# Minibinder mutations against an Actinomycetospora ester cyclase

The target is an ester cyclase from Actinomycetospora, or possibly one domain of it.

Target sequence: MTATDVVRTSIATWNEADRQGFLGCYAEDCEIVSPGLLGSGHDGVAEFWSSIMDTIPDCRVEAVRLIADGDTVLEEARSRGTNTGPVQGPDGSDVPPTGRTVDFAFGAAHTVRDGRIVSSRFYWDRPTFLVQLGLLPDPAGTAGATVPAGSS

Starting binder sequence: GLTEAERQEVIEDAEEVRRAYYGPDYELPGIENPSDGTLLMLAIAARRIGNDELSDRFLRLTFRLIRERRQ

This is the structural model for those sequences.
Amino acid sequence: MTATDVVRTSIATWNEADRQGFLGCYAEDCEIVSPGLLGSGHDGVAEFWSSIMDTIPDCRVEAVRLIADGDTVLEEARSRGTNTGPVQGPDGSDVPPTGRTVDFAFGAAHTVRDGRIVSSRFYWDRPTFLVQLGLLPDPAGTAGATVPAGSS
Amino acid sequence: GLTEAERQEVIEDAEEVRRAYYGPDYELPGIENPSDGTLLMLAIAARRIGNDELSDRFLRLTFRLIRERRQ
């Protein structure tokens, strides 16, 4: 099983909403880092899962390219979904879902050892993400996302 | 890390990406000392504007910085 195959499996388990399968792609002593999260082990992976799937439970990832060099895999991808779960406000309170669509590019760097991911680092334009959720004004239309008008 | 020459080359090359993908007034966060994350996002943007050669140059630097961090 190649490093790319392991990363493809992690994306497939994510897209199947298979939380346990996604966790199983990671080594028990892994690191996982994203905007706003610095996690370790399966507890960190579970926290990463919840940080996205609680708010956007239909989140799907399209891997545009996977580029490997030895045990490192770089991912160019798009994340798409609908805000149908609660959004955590700045004071920690739940903000009701807006029904807004998110569609943004992200990058990730994964290191694989012994058939498991030992490190994942995710990068995305957080201002674009917040604009799409309606939490930030859209300066000059740079977000590129479509917000459903009068969704019912 | 990046040599001084490489850092300056990234800053100059990122101008094409900034103008074409982000806009002329967009400030690229962390461009003065690009991380592997910054380089990866630049590589993605460069591909989106159709400059695959530039994208590949950013990707090669990205891989190198990741390898150095894990060594």

All structures and outcomes here are computed predictions, with no measured affinities behind them.

## The surface around target Arg65, Leu74 and Glu76

The first design, p.Ile44Tyr, is computed to be strongly unfavorable relative to the starting binder. Ile44, on the binder's helix 2, rests against target Glu76, whereas the tyrosine variant cannot be placed reliably on the target. A long, rigid ring may need more room than this site offers.

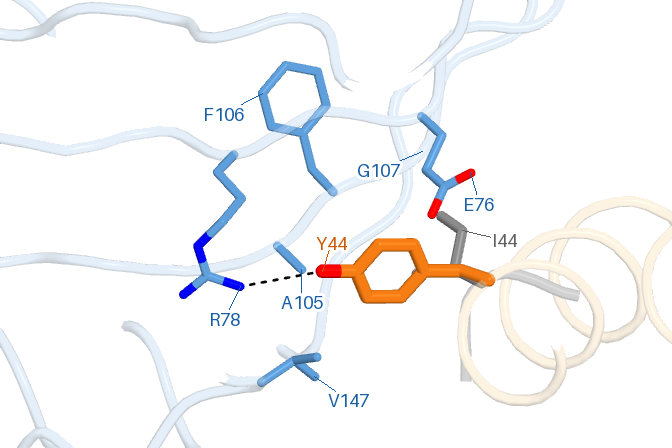
The p.Ile44Tyr mutation near target Glu76, Arg78 and Phe106, with the old side chain gray, the new one orange and target residues blue. These views use one predicted model apiece and draw its polar contacts as dashes; the description keeps to bonds found in a majority of the models.

On helix 3, p.Phe63Leu comes out neutral, so the starting binder remains the running best. The phenylalanine spreads across target Ile67, Ala68, Asp69, Thr72 and Leu74, while leucine reaches only Asp69 and Leu74. A smaller hydrophobic group apparently does enough here, even without the ring's wider coverage.

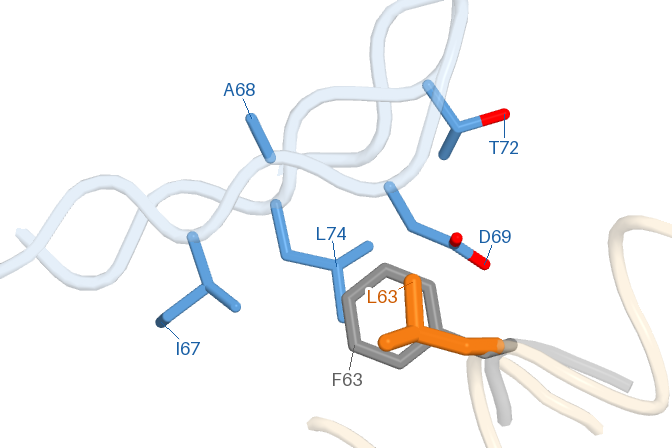
The p.Phe63Leu mutation with target Ile67, Ala68, Asp69, Thr72 and Leu74.

The p.Arg47His mutation is computed to be favorable, and this design becomes the running best. Arg47, on helix 2, forms a salt bridge with target Glu76 but also brings its positive charge close to target Arg65. Histidine stays in contact with both and hydrogen-bonds to each. Its mostly uncharged ring can both donate and accept hydrogen bonds, which suits neighbors of opposite charge. Those bonds and the relief of repulsion probably outweigh the lost salt bridge.

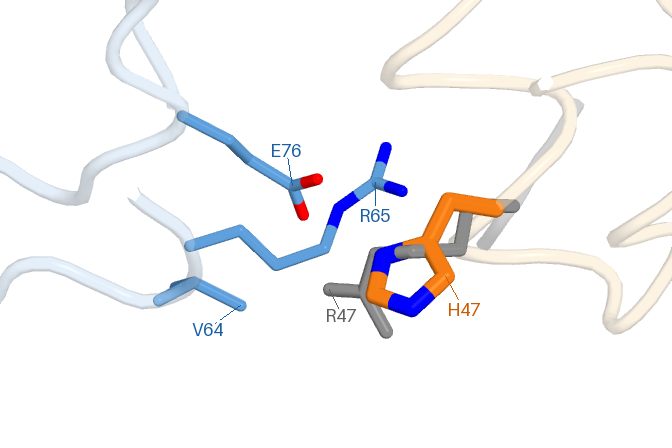
The p.Arg47His mutation beside target Arg65 and Glu76.

Against this new running best, p.Ser55Thr is computed to be highly unfavorable. Ser55, on helix 3, hydrogen-bonds to target Arg65. Threonine retains a hydroxyl, yet no trustworthy binding arrangement emerges. Its extra methyl group may crowd the site or disturb the helix, a reminder that chemically similar residues are not always interchangeable.

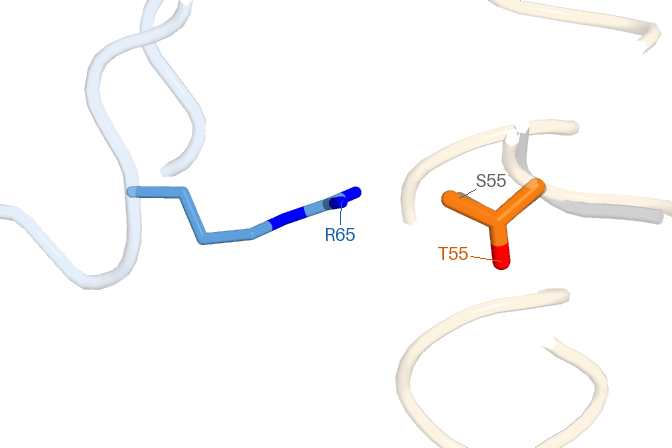
The p.Ser55Thr variant laid onto the earlier design's pose, with target Arg65.

For p.Leu40Tyr, the computed effect is severely unfavorable. Leu40 extends from helix 2 onto target Leu74, Gly107, Ala108 and Tyr123, and with tyrosine in its place the docking becomes uncertain. Small target residues such as glycine and alanine leave a shallow hollow that leucine plausibly fits, and a bulkier ring tipped with a hydroxyl may overfill it.

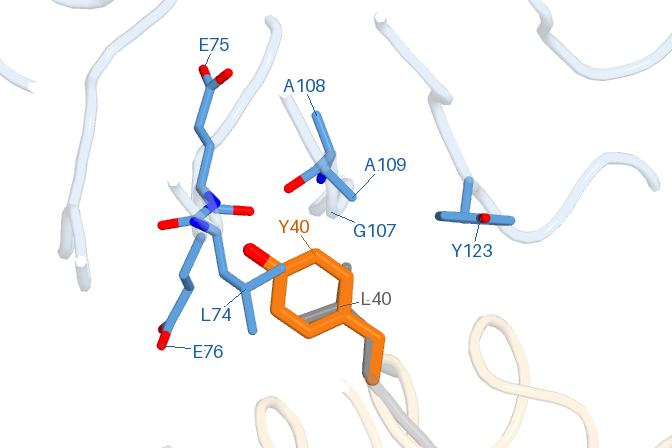
The p.Leu40Tyr variant laid onto the earlier design's pose, near target Leu74, Gly107, Ala108 and Tyr123.

The p.His47Phe design is computed to be very unfavorable, so histidine stays. Phenylalanine cannot supply the hydrogen bonds that His47 makes to target Arg65 and Glu76, and the variant has no dependable placement. Since it also lacks arginine's charge, removing repulsion alone seems insufficient: this position appears to need polar groups.

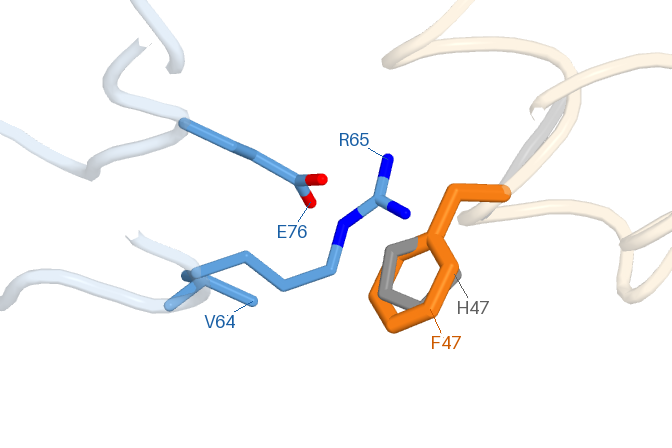
The p.His47Phe variant laid onto the earlier design's pose, with target Arg65 and Glu76.

## Along the binder's helix 3

With p.Arg67Lys, the computed effect is neutral and the running best keeps its arginine. Either side chain forms a salt bridge with target Asp69, and in the lysine variant binder Arg70 also touches target Thr111. A positive charge on a flexible arm seems to serve, whichever residue carries it.

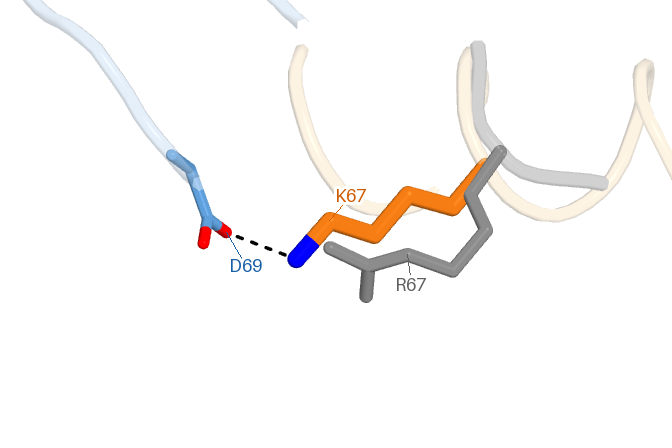
The p.Arg67Lys mutation opposite target Asp69.

The p.Leu59Met mutation is computed to be unfavorable. Binder Leu59 lies against target Ile67, and methionine keeps that contact while extending to target Leu74. The contacts alone do not explain the setback. One possibility is that the longer, more flexible chain costs more to immobilize or fits less neatly than leucine.

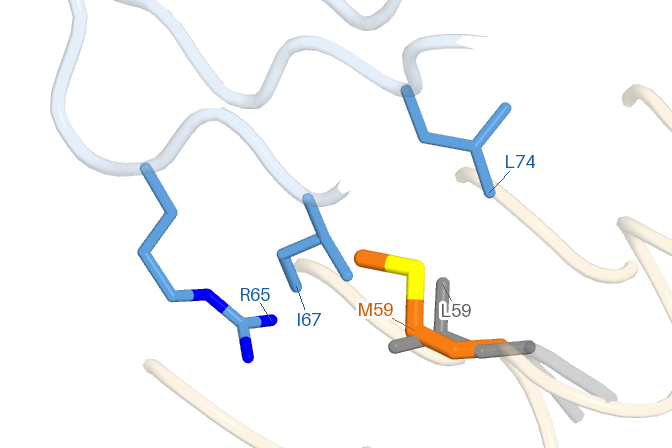
The p.Leu59Met mutation with target Arg65, Ile67 and Leu74.

A strongly unfavorable result is computed for p.Thr62Tyr. The binder's compact Thr62 sits against target Leu74, whereas the tyrosine variant leaves the complex poorly defined. Binder Leu40 and Phe63 already meet that same leucine, so there may be little space for another large side chain.

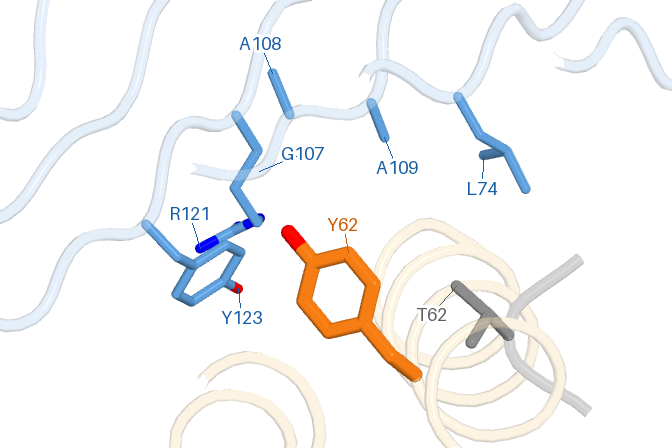
The p.Thr62Tyr mutation near target Leu74, Ala109, Arg121 and Tyr123.

Near the end of the helix, p.Arg70Leu is computed to be unfavorable and is dropped. In the running best, Arg70 makes a salt bridge to target Asp71 and a hydrogen bond to target Thr72. Leucine exchanges both for a nonpolar contact with target Thr111. Elsewhere, binder Arg69 gains a salt bridge to target Glu31, while binder His47 loses its close packing against target Glu76. The new contacts apparently do not make up for the lost ones.

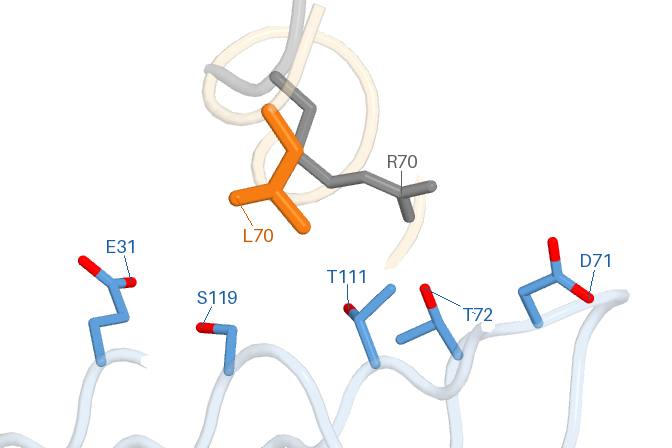
The p.Arg70Leu mutation with target Asp71, Thr72 and Thr111.

## Along the binder's helix 2

The p.Ile44Arg design is computed to be highly unfavorable. Arginine might seem a natural partner for target Glu76, which Ile44 touches, but the variant finds no reliable position on the target. Target Arg78 is nearby and could repel it. Taken with the tyrosine result, this suggests that the site prefers a compact hydrophobic side chain to a long one, charged or not.

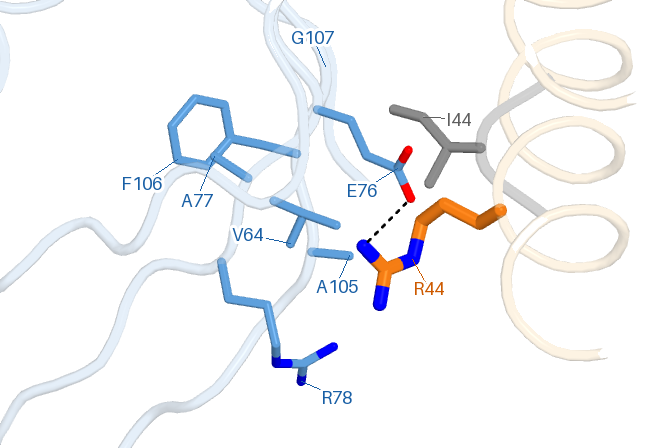
The p.Ile44Arg mutation near target Glu76, Arg78 and Phe106.

Reversing a charge with p.Asp36Lys is computed to be severely unfavorable. In the running best, binder Asp36 only grazes target Tyr123, yet replacing it with lysine leaves the binding mode in doubt. That slight contact hardly accounts for so large an effect. A positive charge may be unwelcome so near target Arg121.

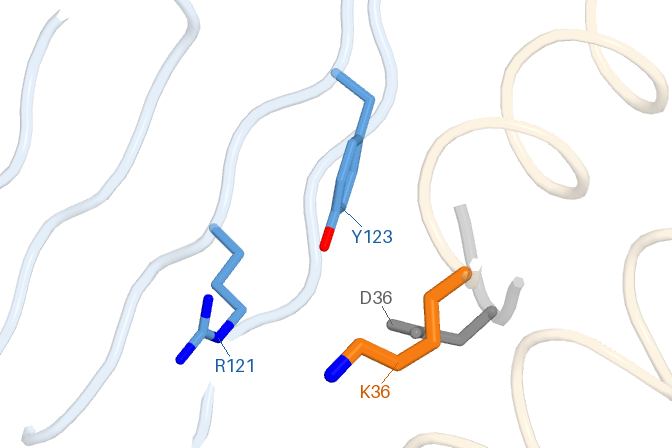
The p.Asp36Lys mutation with target Arg121 and Tyr123.

The computed effect of p.Arg48Ser is favorable, and the running best now carries Ser48 alongside His47. Binder Arg48 sits close to the like charge of target Arg78. Serine removes that encounter and makes only glancing contact with target Glu76. The benefit probably comes from relieving repulsion, which shows how a mutation can help while adding almost no contact of its own.

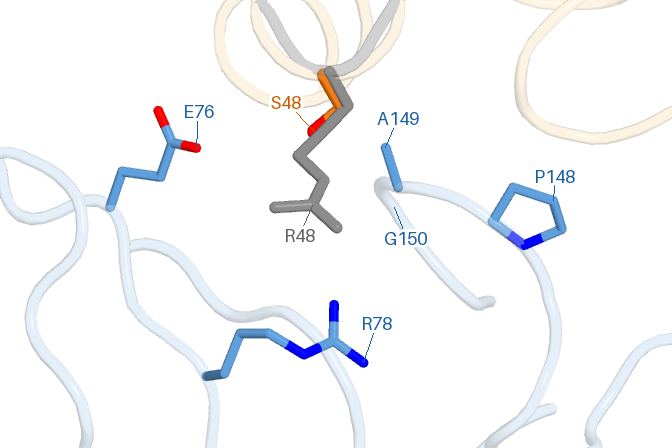
The p.Arg48Ser mutation near target Glu76 and Arg78.

On this background, p.Leu40Val is computed to be strongly unfavorable. The shorter valine still meets target Gly107 and Tyr123 but no longer reaches target Leu74 and Ala108. It probably leaves the hollow partly empty, and its branching near the backbone is also less suited to a helix. With both a larger and a smaller residue faring badly, leucine looks closely matched to this site.

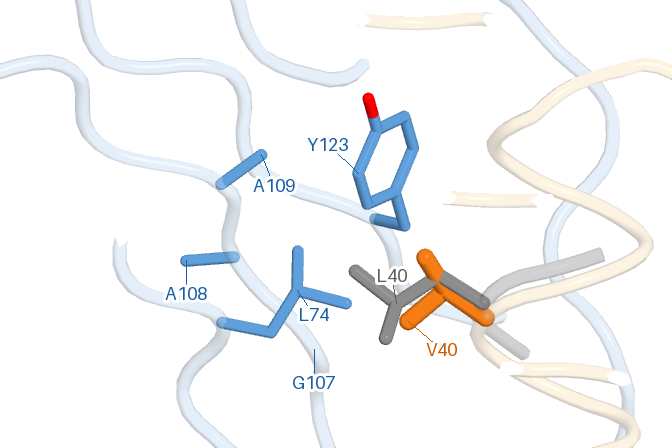
The p.Leu40Val mutation with target Leu74, Gly107, Ala108 and Tyr123.

## Around target Ile67 and Tyr123

Adding a hydroxyl through p.Phe63Tyr is computed to be very unfavorable. Binder Phe63 covers the patch formed by target Ile67, Ala68, Asp69, Thr72 and Leu74, while the tyrosine variant yields no credible complex. Leucine is tolerated here, so the hydroxyl is the likely problem: it may collide with the target or be buried without a hydrogen-bond partner.

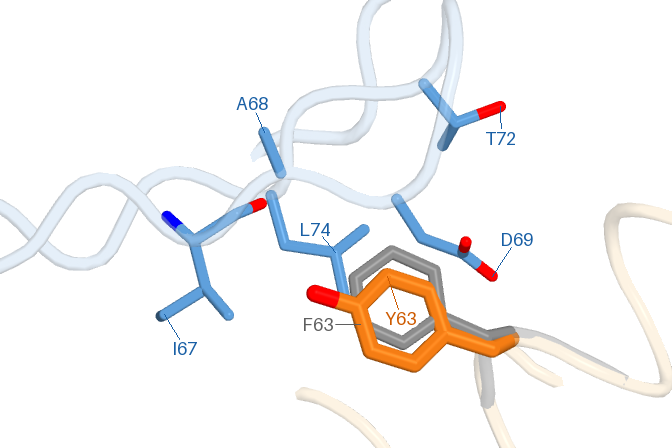
The p.Phe63Tyr variant laid onto the earlier design's pose, with target Ile67, Ala68, Asp69, Thr72 and Leu74.

For p.Leu59Phe, the computed outcome is highly unfavorable. Where leucine touches only target Ile67, the ring also meets target Arg65 and Leu74, and binder Met41 picks up a contact with target Phe106. As with methionine, a wider set of contacts accompanies a poorer result. The extra bulk may strain the fit, although the contacts themselves do not show this.

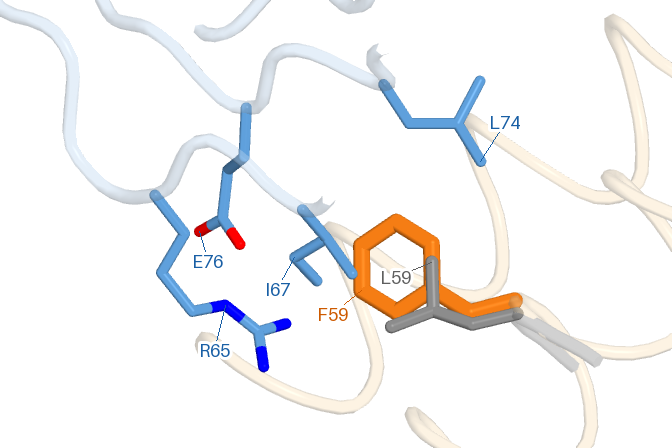
The p.Leu59Phe mutation with target Arg65, Ile67, Leu74 and Glu76.

The p.Phe63Asn mutation is computed to be severely unfavorable. The phenylalanine's cover over target Ile67, Leu74 and their neighbors gives way to an unresolved binding arrangement. Asparagine is roughly the size and shape of leucine but polar. Together, the leucine, tyrosine and asparagine variants suggest that a fully nonpolar side chain matters more here than an aromatic one.

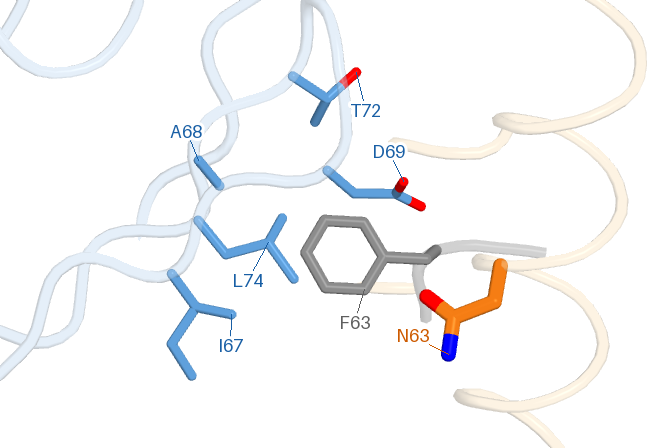
The p.Phe63Asn variant laid onto the earlier design's pose, with target Ile67, Ala68, Asp69, Thr72 and Leu74.

Lengthening a side chain with p.Asp36Glu is computed to be favorable, and the mutation joins the running best. In the design carrying Ser48, binder Asp36 hydrogen-bonds to target Tyr123. Glutamate keeps that bond and also lies against the tyrosine. Elsewhere, binder Met41 gains contact with target Phe106, and binder Arg69 forms a salt bridge with target Glu31. The extra methylene plausibly lets the helix settle better while preserving the negative charge that lysine reverses.

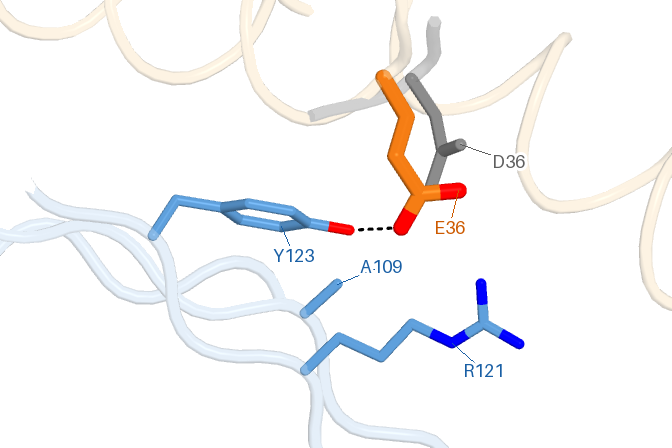
The p.Asp36Glu mutation with target Ala109, Arg121 and Tyr123.

## The whole interface

The best design overall is p.Asp36Glu/p.Arg47His/p.Arg48Ser, with all three mutations on helix 2. The combination is computed to be strongly favorable relative to the starting binder, and its interface is predicted with confidence.

Final binder sequence: GLTEAERQEVIEDAEEVRRAYYGPDYELPGIENPSEGTLLMLAIAAHSIGNDELSDRFLRLTFRLIRERRQ

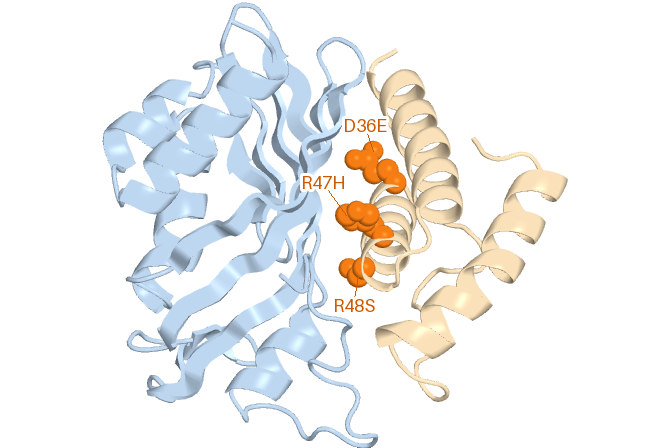
The whole final complex, with the target pale blue, the binder pale orange and the side chains that differ from the start as orange spheres.

The predictions favor a closely fitted, largely hydrophobic center on the target's strands. Binder position 40 calls for leucine over target Leu74, Gly107, Ala108 and Tyr123, and position 59 for leucine against target Ile67. Position 63 takes a nonpolar residue, either phenylalanine or leucine. Compact Ile44 and Thr62 are preferred to the larger replacements tried. Binder Tyr21, Met41 and Ile66 also touch the target, but their preferences remain untested.

Around this center, the predictions favor polar side chains matched to their neighbors. Binder His47 bridges target Arg65 and Glu76, Ser55 hydrogen-bonds to target Arg65, and Glu36 both bonds to and rests on target Tyr123. Small, uncharged Ser48 is preferred to arginine near target Arg78. Arginine or lysine at binder position 67 pairs with target Asp69, and binder Arg70 engages target Asp71 and Thr72.

The changes to avoid, according to these predictions, are added bulk at binder positions 40, 44, 55, 59 and 62, shrinking Leu40, and polar groups at position 63. Nonpolar replacements at 47 and 70 are also disfavored, as is positive charge at 36, 44, 47 and 48, which lie near target arginines. On this surface, fit and charge compatibility appear to be better guides than the sheer extent of contact.